Mutating a minibinder against an Ochrophyta putative integrase/recombinase

The target is a putative integrase/recombinase protein from Ochrophyta, possibly one domain of it: MVKIKQEREEKETRKQARANRKRLPKRDPMTAEIYKELIKEAEGPTYLHVRLRLAFCLLAVTGVRINELVNIKISQLKTLTQESWIAIDRSKRGPSNHKAFLTKEGKKIIQDRKKDFQFIFLIKEPDAYVFTSEAKHYQKLRREAITKDVNKVMRSVSKQLPGQPNITSHSFRIGYITQLWKDSKDIEFVKQSIGHRTLDTTSAYVNKLSDQEEFISQLE

The starting binder is: MTLEERLEAAAEHSREEIRVLRRELREARRRGASPEEIRDIEGEIRYYEVYLRIAEYELRRERRRQRQ

Predicted starting complex, target first:
């Protein structure tokens, strides 16, 4: 009697703890409105402003992670602007040269950044990194440096917006997946564009954004 | 091409674009273009002025580095 009651109470306590963990704040998706505010905040007269706008643009249109972003080369960026896809090396967790395809919104974002692209293509060789330090344009930028720059602007913009959305670099990946799904309605195409090993993550994002419970049920 | 040569080309490209856009701005003003069209042309000039400033600054830095 006492032991059974005690075991029930412990089980109920674990259920509550588990439920409380699920209430942690979720990351909000990147939207066109938030992206525009990030670009507006990144307007300015310096190389660092150009670099920051390029970072937001590439995060938004490809959904890459920061550690993938810093490895992008000018030749890959030219392919993206000309052919609407970019090869991303996800070497430890998937096939090399994984292709991320532009969405309809992504093509518009690329066009809006045409001048920044033209400028960077003039000053850098095809085999150079897109993201380099200000002091030495040939030196690859460290992941931590671009993370700090991106996060600073995202925190500033979040504070200015109604509801103070919880945006992080991962919010771009959520936004990209959502747009890719909306454009194609084809889970296999979405999976191809983000990497096959992230299917469970893709399904969770689509379902979390309340777009397609029907879509998720088809994965069984 | 060397980094210096690329930076020189970027600066010259920006100067050319600014020259073209200033001509377009004068024509738009002469024909009484809308305030929105005027602001768009002025905005494009400002973007190229930024690129020119960056290229010129980096060119000076590269030339100093070469002398060392």
């Amino acid at each position: 009697m006492v032991k059974i009651k005690q075991e029930r109470e412990e089980k109920e306590t674990r259920k509550q703890a588990r439920a409380n963990r699920k209430r942690l704040p979720k990351r909000d998706p990147m939207t066109a409105e938030i992206y525009k505010e990030l670009i507006k905040e990144a307007e300015g007269p310096t190389y660092l402003h150009v670099r920051l706008r390029l970072a937001f643009c590439l995060l938004a249109v490809t959904g890459v992670r920061i550690n993938e972003l810093v490895n992008i080369k000018i030749s890959q960026l030219k392919t993206l602007t000309q052919e609407s896809w970019i090869a991303i090396d996800r070497s430890k967790r998937g096939p090399s040269n994984h292709k991320a395809f532009l969405t309809k919104e992504g093509k518009k974002i690329i066009q809006d950044r045409k001048k920044d692209f033209q400028f960077i293509f003039l000053i850098k060789e095809p085999d150079a990194y897109v993201f380099t330090s200000e002091a030495k344009h040939y030196q690859k930028l460290r992941r931590e440096a671009i993370t700090k720059d991106v996060n600073k602007v995202m925190r500033s913009v979040s504070k200015q917006l109604p509801g103070q959305p919880n945006i992080t670099s991962h919010s771009f990946r959520i936004g990209y997946i959502t747009q890719l799904w909306k454009d194609s309605k084809d889970i296999e195409f979405v999976k191809q564009s983000i990497g096959h090993r992230t299917l469970d993550t893709t399904s969770a994002y689509v379902n979390k954004l309340s777009d397609q419970e029907e879509f998720i049920s088809q994965l069984e | 091409m060397t980094l210096e040569e690329r930076l020189e080309a970027a600066a010259e490209h920006s100067r050319e674009e600014i020259r073209v856009l200033r001509r377009e701005l004068r024509e738009a003003r002469r024909r009484g273009a809308s305030p929105e069209e005027i602001r768009d042309i002025e905005g494009e000039i400002r973007y190229y002025e930024v690129y020119l400033r960056i290229a010129e600054y980096e060119l000076r830095r590269e030339r100093r580095r070469q002398r060392q």

All structures and binding effects described here come from computation, and none has been measured.

What happens when the starting design, our first reference, takes Y to D at position 48 and R to P at position 61? Computed binding goes down. In the binder's second helix, Y48 rests against the target's K115, while R61 hydrogen bonds to the backbone of target residues E134 and A135. The mutant has no reliable predicted placement. Proline cannot make those bonds and tends to disrupt helices, so it is a plausible cause, though the loss of the ring at 48 may also matter.

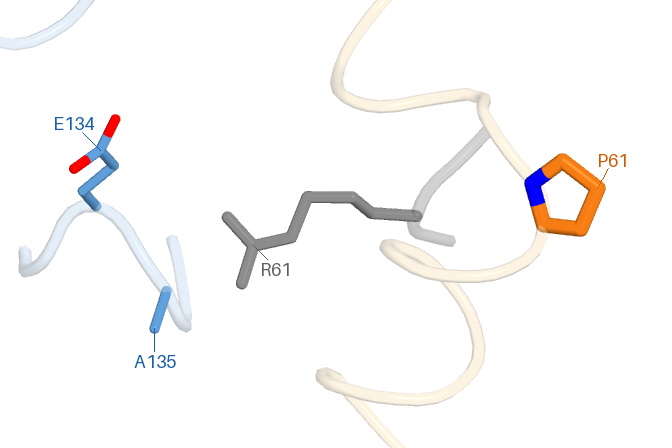
R to P at position 61 near target E134 and A135, with the mutant overlaid on the earlier pose, the old side chain gray, the new one orange and target residues blue. The close-ups each come from a single predicted structure, whose polar contacts are dashed; a bond that most other predictions lack is treated as absent in the text.

How does the first helix respond to L to F at position 7 together with A to V at position 10? The mutant is far inferior by the score. The binder's L7 and A10 lie against the target's I123 and L122, respectively, and after mutation the model cannot settle on a binding arrangement. Both replacements are hydrophobic but larger, so one or both may crowd a close fit.

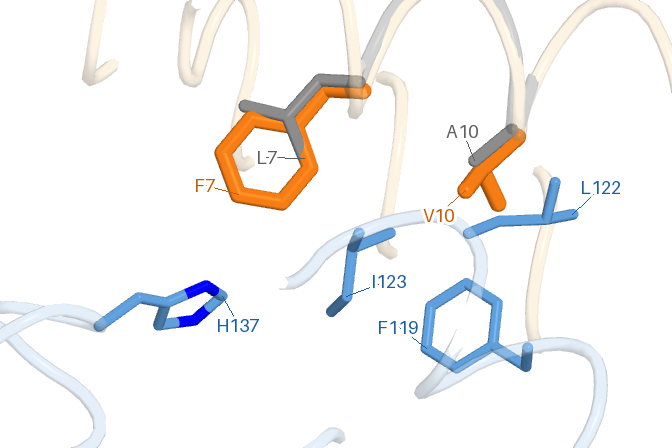
L to F at position 7 and A to V at position 10, overlaid on the earlier pose near target F119, L122, I123 and H137.

What does L to Y at position 3 do? Computed binding goes up sharply, and this mutant becomes the reference. Near the start of the first helix, L3 only grazes the target's I123, whereas Y3 packs against the target's H137, probably helped by its longer reach and flat ring. The second helix adjusts too: binder I54 gains contact with target P45, binder E58 moves from H137 to the target's Y47 and E134, and the binder's own Y47 loses a hydrogen bond to target E43.

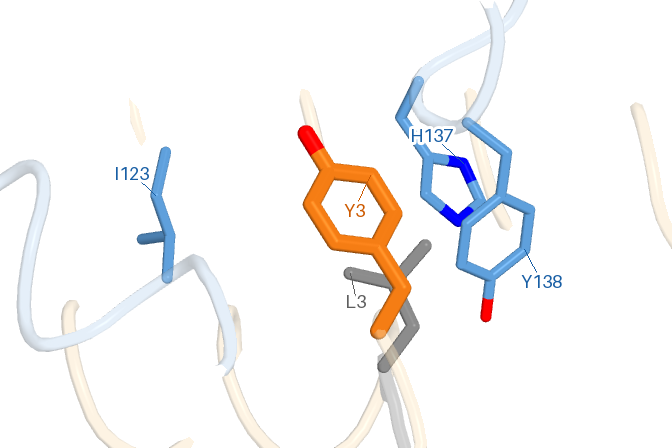
L to Y at position 3, with target I123, H137 and Y138.

What about R to I at position 6, paired with Y to Q at position 48? Computed binding goes down steeply. The binder's R6 hydrogen bonds to the backbone of target L122 and K124 and lies along I123, K124 and E125, where a target helix gives way to a loop. Isoleucine is shorter and has no side-chain hydrogen bond donor, which may be why no dependable complex emerges. Binder position 48 also loses the ring that meets target K115, so the two effects cannot be separated.

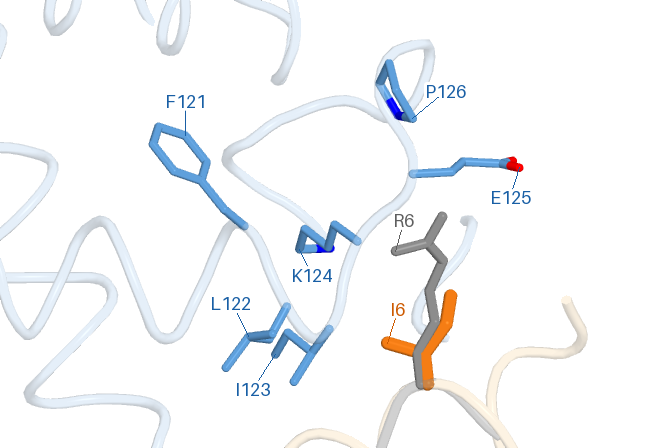
R to I at position 6, overlaid on the earlier pose beside target residues F121 through P126.

How does Y to Q at position 47 fare? It is superior by the score and joins Y3 in the reference. The binder's Y47, in the second helix, simply leans on the target's K115. Q47 keeps that contact and adds a hydrogen bond, while binder E58 stops packing on target E134. An amide oxygen is a natural partner for the lysine's amino group, which may explain the gain.

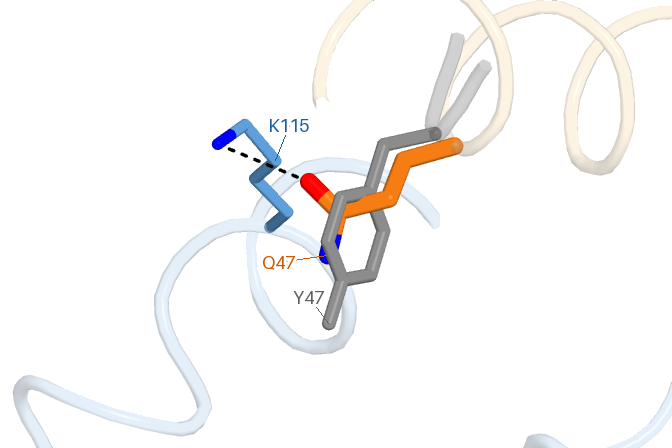
Y to Q at binder position 47, with target K115.

What follows from Y to L at position 48 and I to L at position 54? Computed binding stays about level, so the reference stands. Binder L48 still touches target K115, and L54 keeps the target's T46, Y47 and F119 while letting go of P45. Elsewhere, binder E17 gains a salt bridge to K115 as Q47 loses its hydrogen bond there. Leucine seems to supply enough nonpolar surface at both sites, at least in combination.

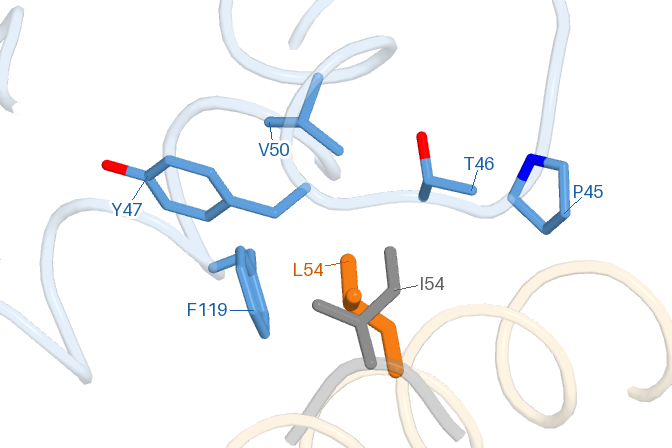
I to L at position 54, with target P45, T46, Y47, V50 and F119.

What is the effect of Y to E at position 51 plus R to A at position 61? The result is much inferior by the score. The binder's Y51 packs against target K115, D116 and F119 and hydrogen bonds to both the backbone and side chain of D116. Binder R61 forms a salt bridge with target E134 in this reference. The mutant cannot be placed with confidence. Glutamate would bring a negative charge toward D116, and alanine cannot make the salt bridge, so either could be responsible.

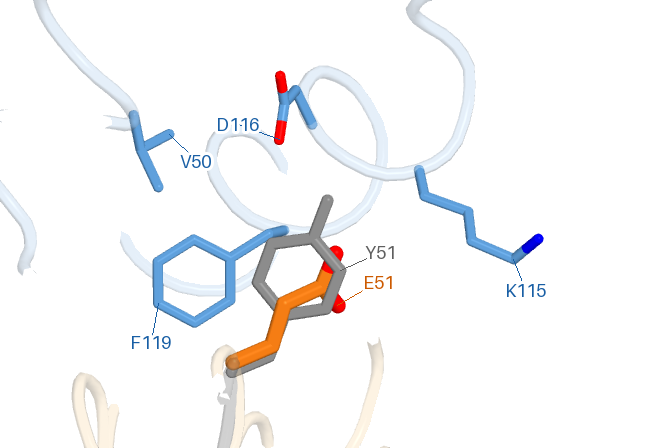
Y to E at position 51, overlaid on the earlier pose with target V50, K115, D116 and F119.

Where do A to I at position 10 and Q to R at position 47 take the design? Computed binding goes down by a wide margin. The binder's A10 sits against target F119 and L122, and Q47 hydrogen bonds to target K115; the mutant's position on the target is uncertain. Arginine would put a positive charge beside that lysine, and isoleucine may be too bulky at 10. The latter fits the earlier valine result, although both were tested alongside another mutation.

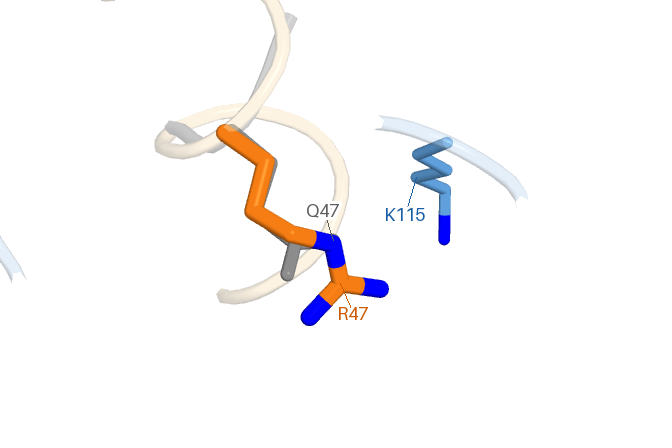
Q to R at position 47, overlaid on the earlier pose beside target K115.

What does R to E at position 6 do by itself? This mutant is far inferior by the score, and the model finds no convincing way to dock it. A negatively charged glutamate cannot donate the hydrogen bonds that binder R6 makes to the backbone of target L122 and K124, and it may be repelled by target E125. This single mutation shows that position 6 matters, and a need for a long hydrogen bond donor would fit the isoleucine result as well.

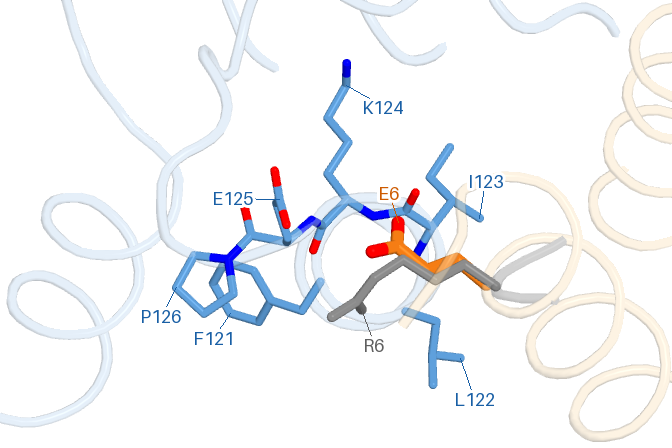
R to E at position 6, overlaid on the earlier pose beside target residues F121 through P126.

How about E to T at position 58? Computed binding is essentially unchanged, and the mutation is not kept. In the second helix, binder E58 lies near the like-charged E134 of the target. T58 instead touches and hydrogen bonds to E134, and binder Y3 gains a bond to that residue's backbone. These contacts look favorable, so they do not explain the flat result.

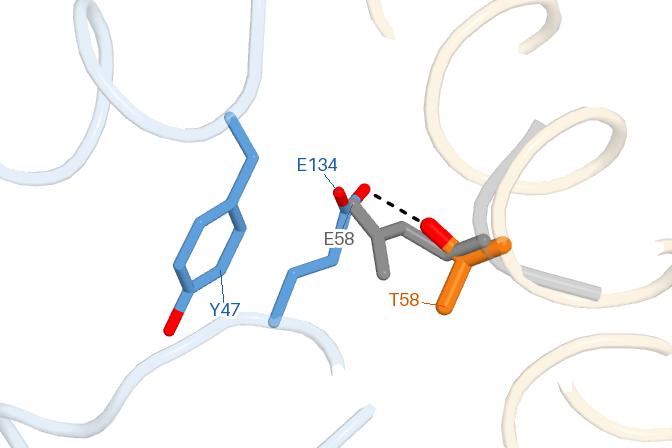
E to T at position 58, with target Y47 and E134.

What happens with Y to L at position 51 alone? Computed binding goes down heavily, leaving no trustworthy model of the complex. Leucine is hydrophobic, but it lacks the hydroxyl that binder Y51 offers to target D116 and the broad ring that meets K115 and F119. Together with the glutamate mutant, this suggests that the site needs the ring, the hydroxyl or both.

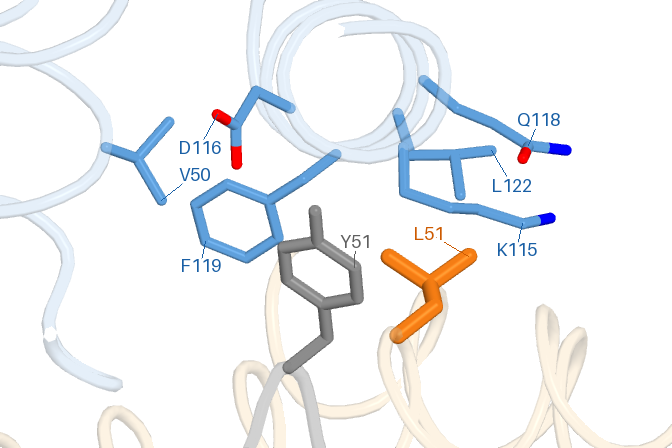
Y to L at position 51, overlaid on the earlier pose with target V50, K115, D116, Q118, F119 and L122.

What comes of E to Q at position 16 and E to D at position 62? The mutant is comparable by the score, and the reference stays. Binder position 16, in the first helix, has no lasting contact with the target as either residue. E62, in the second, only brushes target H137, and the shorter D62 loses even that. Both appear too peripheral for such mild changes to count.

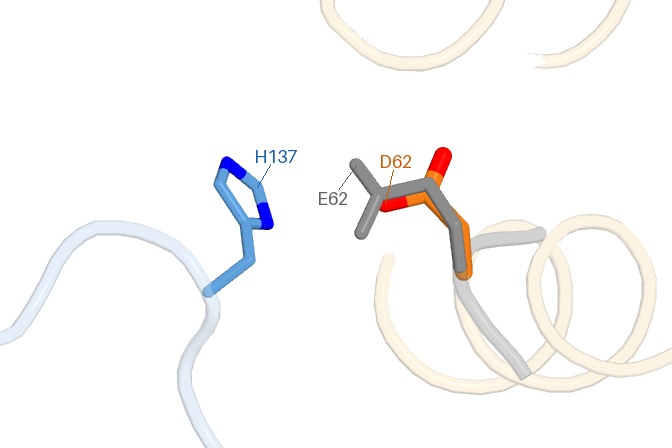
E to D at position 62, with target H137.

How does the design respond to R to M at position 65? Computed binding holds about steady, so R65 remains. Near the end of the binder's second helix, R65 skims the target's A135 and H137, while M65 skims only A135. The positive charge seems to contribute little here.

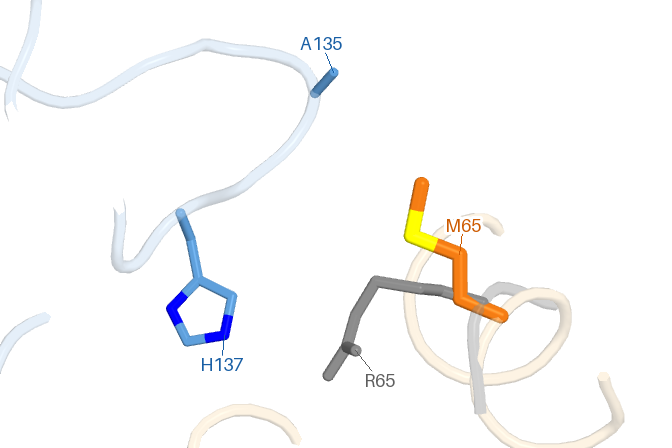
R to M at position 65, with target A135 and H137.

What if Y to L at position 3 restores the starting residue? The mutant is inferior by the score, and Y3 stays. This time binder L3 also packs on target H137, while a salt bridge between binder E44 and target K115 disappears. Merely reaching H137 therefore does not account for tyrosine's advantage. The ring may fit the histidine better or help seat the binder as a whole.

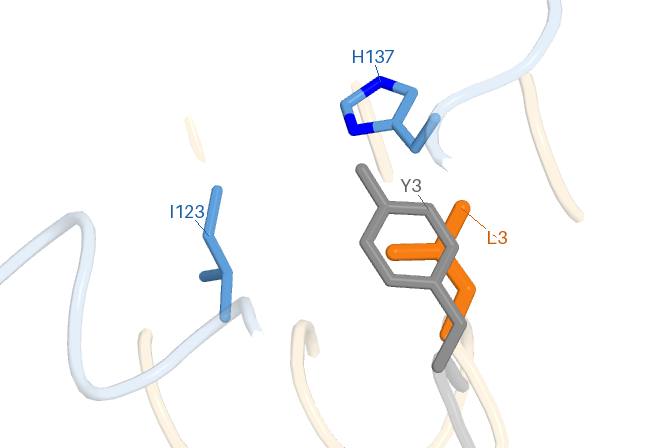
Y to L at position 3, with target I123 and H137.

What does R to E at position 65 change? Computed binding is about the same, and the reference is retained. Binder E65 makes only glancing contact with target A135, the slight touch on H137 is gone, and binder R61 picks up a hydrogen bond to the backbone of target E134. Positive, neutral and negative side chains all perform alike at 65, as expected at the rim of an interface.

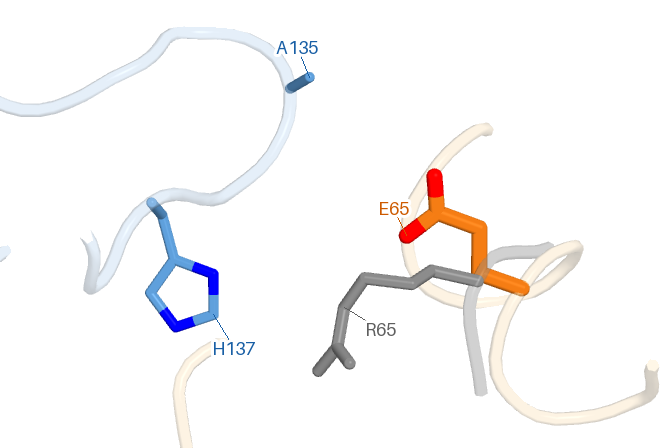
R to E at position 65, with target A135 and H137.

How do E to S at position 44 and E to F at position 58 work together? Computed binding goes up, and both mutations enter the reference. Binder S44 gives up the salt bridge to target K115 and hardly reaches it, while F58 replaces a charge near target E134 with a ring that packs on E134 and the target's Y47. Binder Y51 gains a hydrogen bond to the backbone of K115, and R61 gains bonds to the backbone of E134 and A135. Binder Q47 loses its hydrogen bond to K115, and Y51 and I54 shed some packing. Since threonine removed the charge at 58 without benefit, the ring's packing is a plausible source of the gain, but S44 may share the credit.

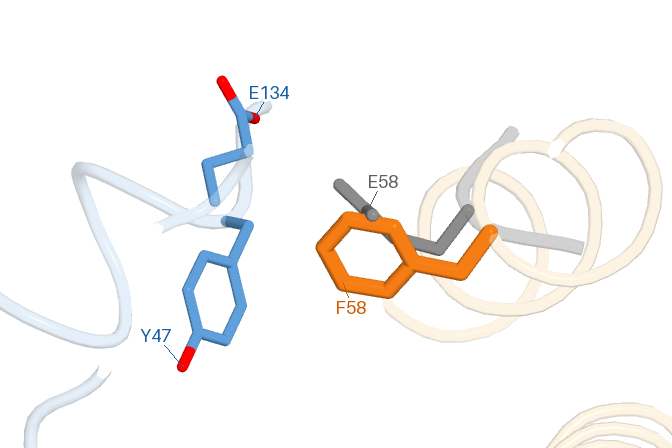
E to F at position 58, with target Y47 and E134.

This mutant is the best design overall, carrying Y3, S44, Q47 and F58. It is far superior to the start by the score, and its interface is predicted with confidence.

Its sequence is: MTYEERLEAAAEHSREEIRVLRRELREARRRGASPEEIRDIEGSIRQYEVYLRIAEYFLRRERRRQRQ

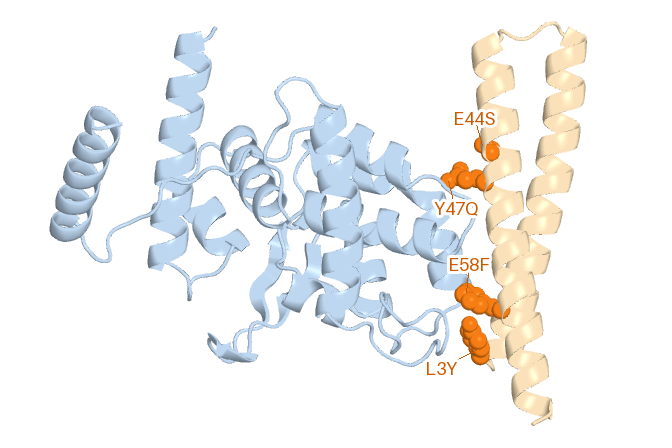
The whole final complex, with the target pale blue, the binder pale orange and the side chains that differ from the start as orange spheres.

The predictions favor a binder that keeps arginine at position 6, bonded to the backbone of target L122 and K124, and tyrosine at 51, set against target K115, D116 and F119. An acid at 6 or a leucine at 51 is enough to lower computed binding greatly. Tyrosine at 3, beside target H137, gives the largest predicted gain. Glutamine is preferred to tyrosine at binder position 47, next to target K115, although its hydrogen bond does not persist in the final model.

With less certainty, because the evidence comes from paired mutations, the predictions favor phenylalanine at 58 against the target's Y47 and E134, accompanied by serine at 44. They also support keeping arginine at 61 for the target's E134 and A135 backbone, leucine at 7 and a small alanine at 10 against target I123 and L122, and side chains with nonpolar bulk at 48 and 54. Larger residues at 7 and 10, a positive charge at 47, an acid at 48 or 51 and proline at 61 are best avoided on the same limited evidence. Binder positions 16, 62 and 65 appear indifferent to the changes tried.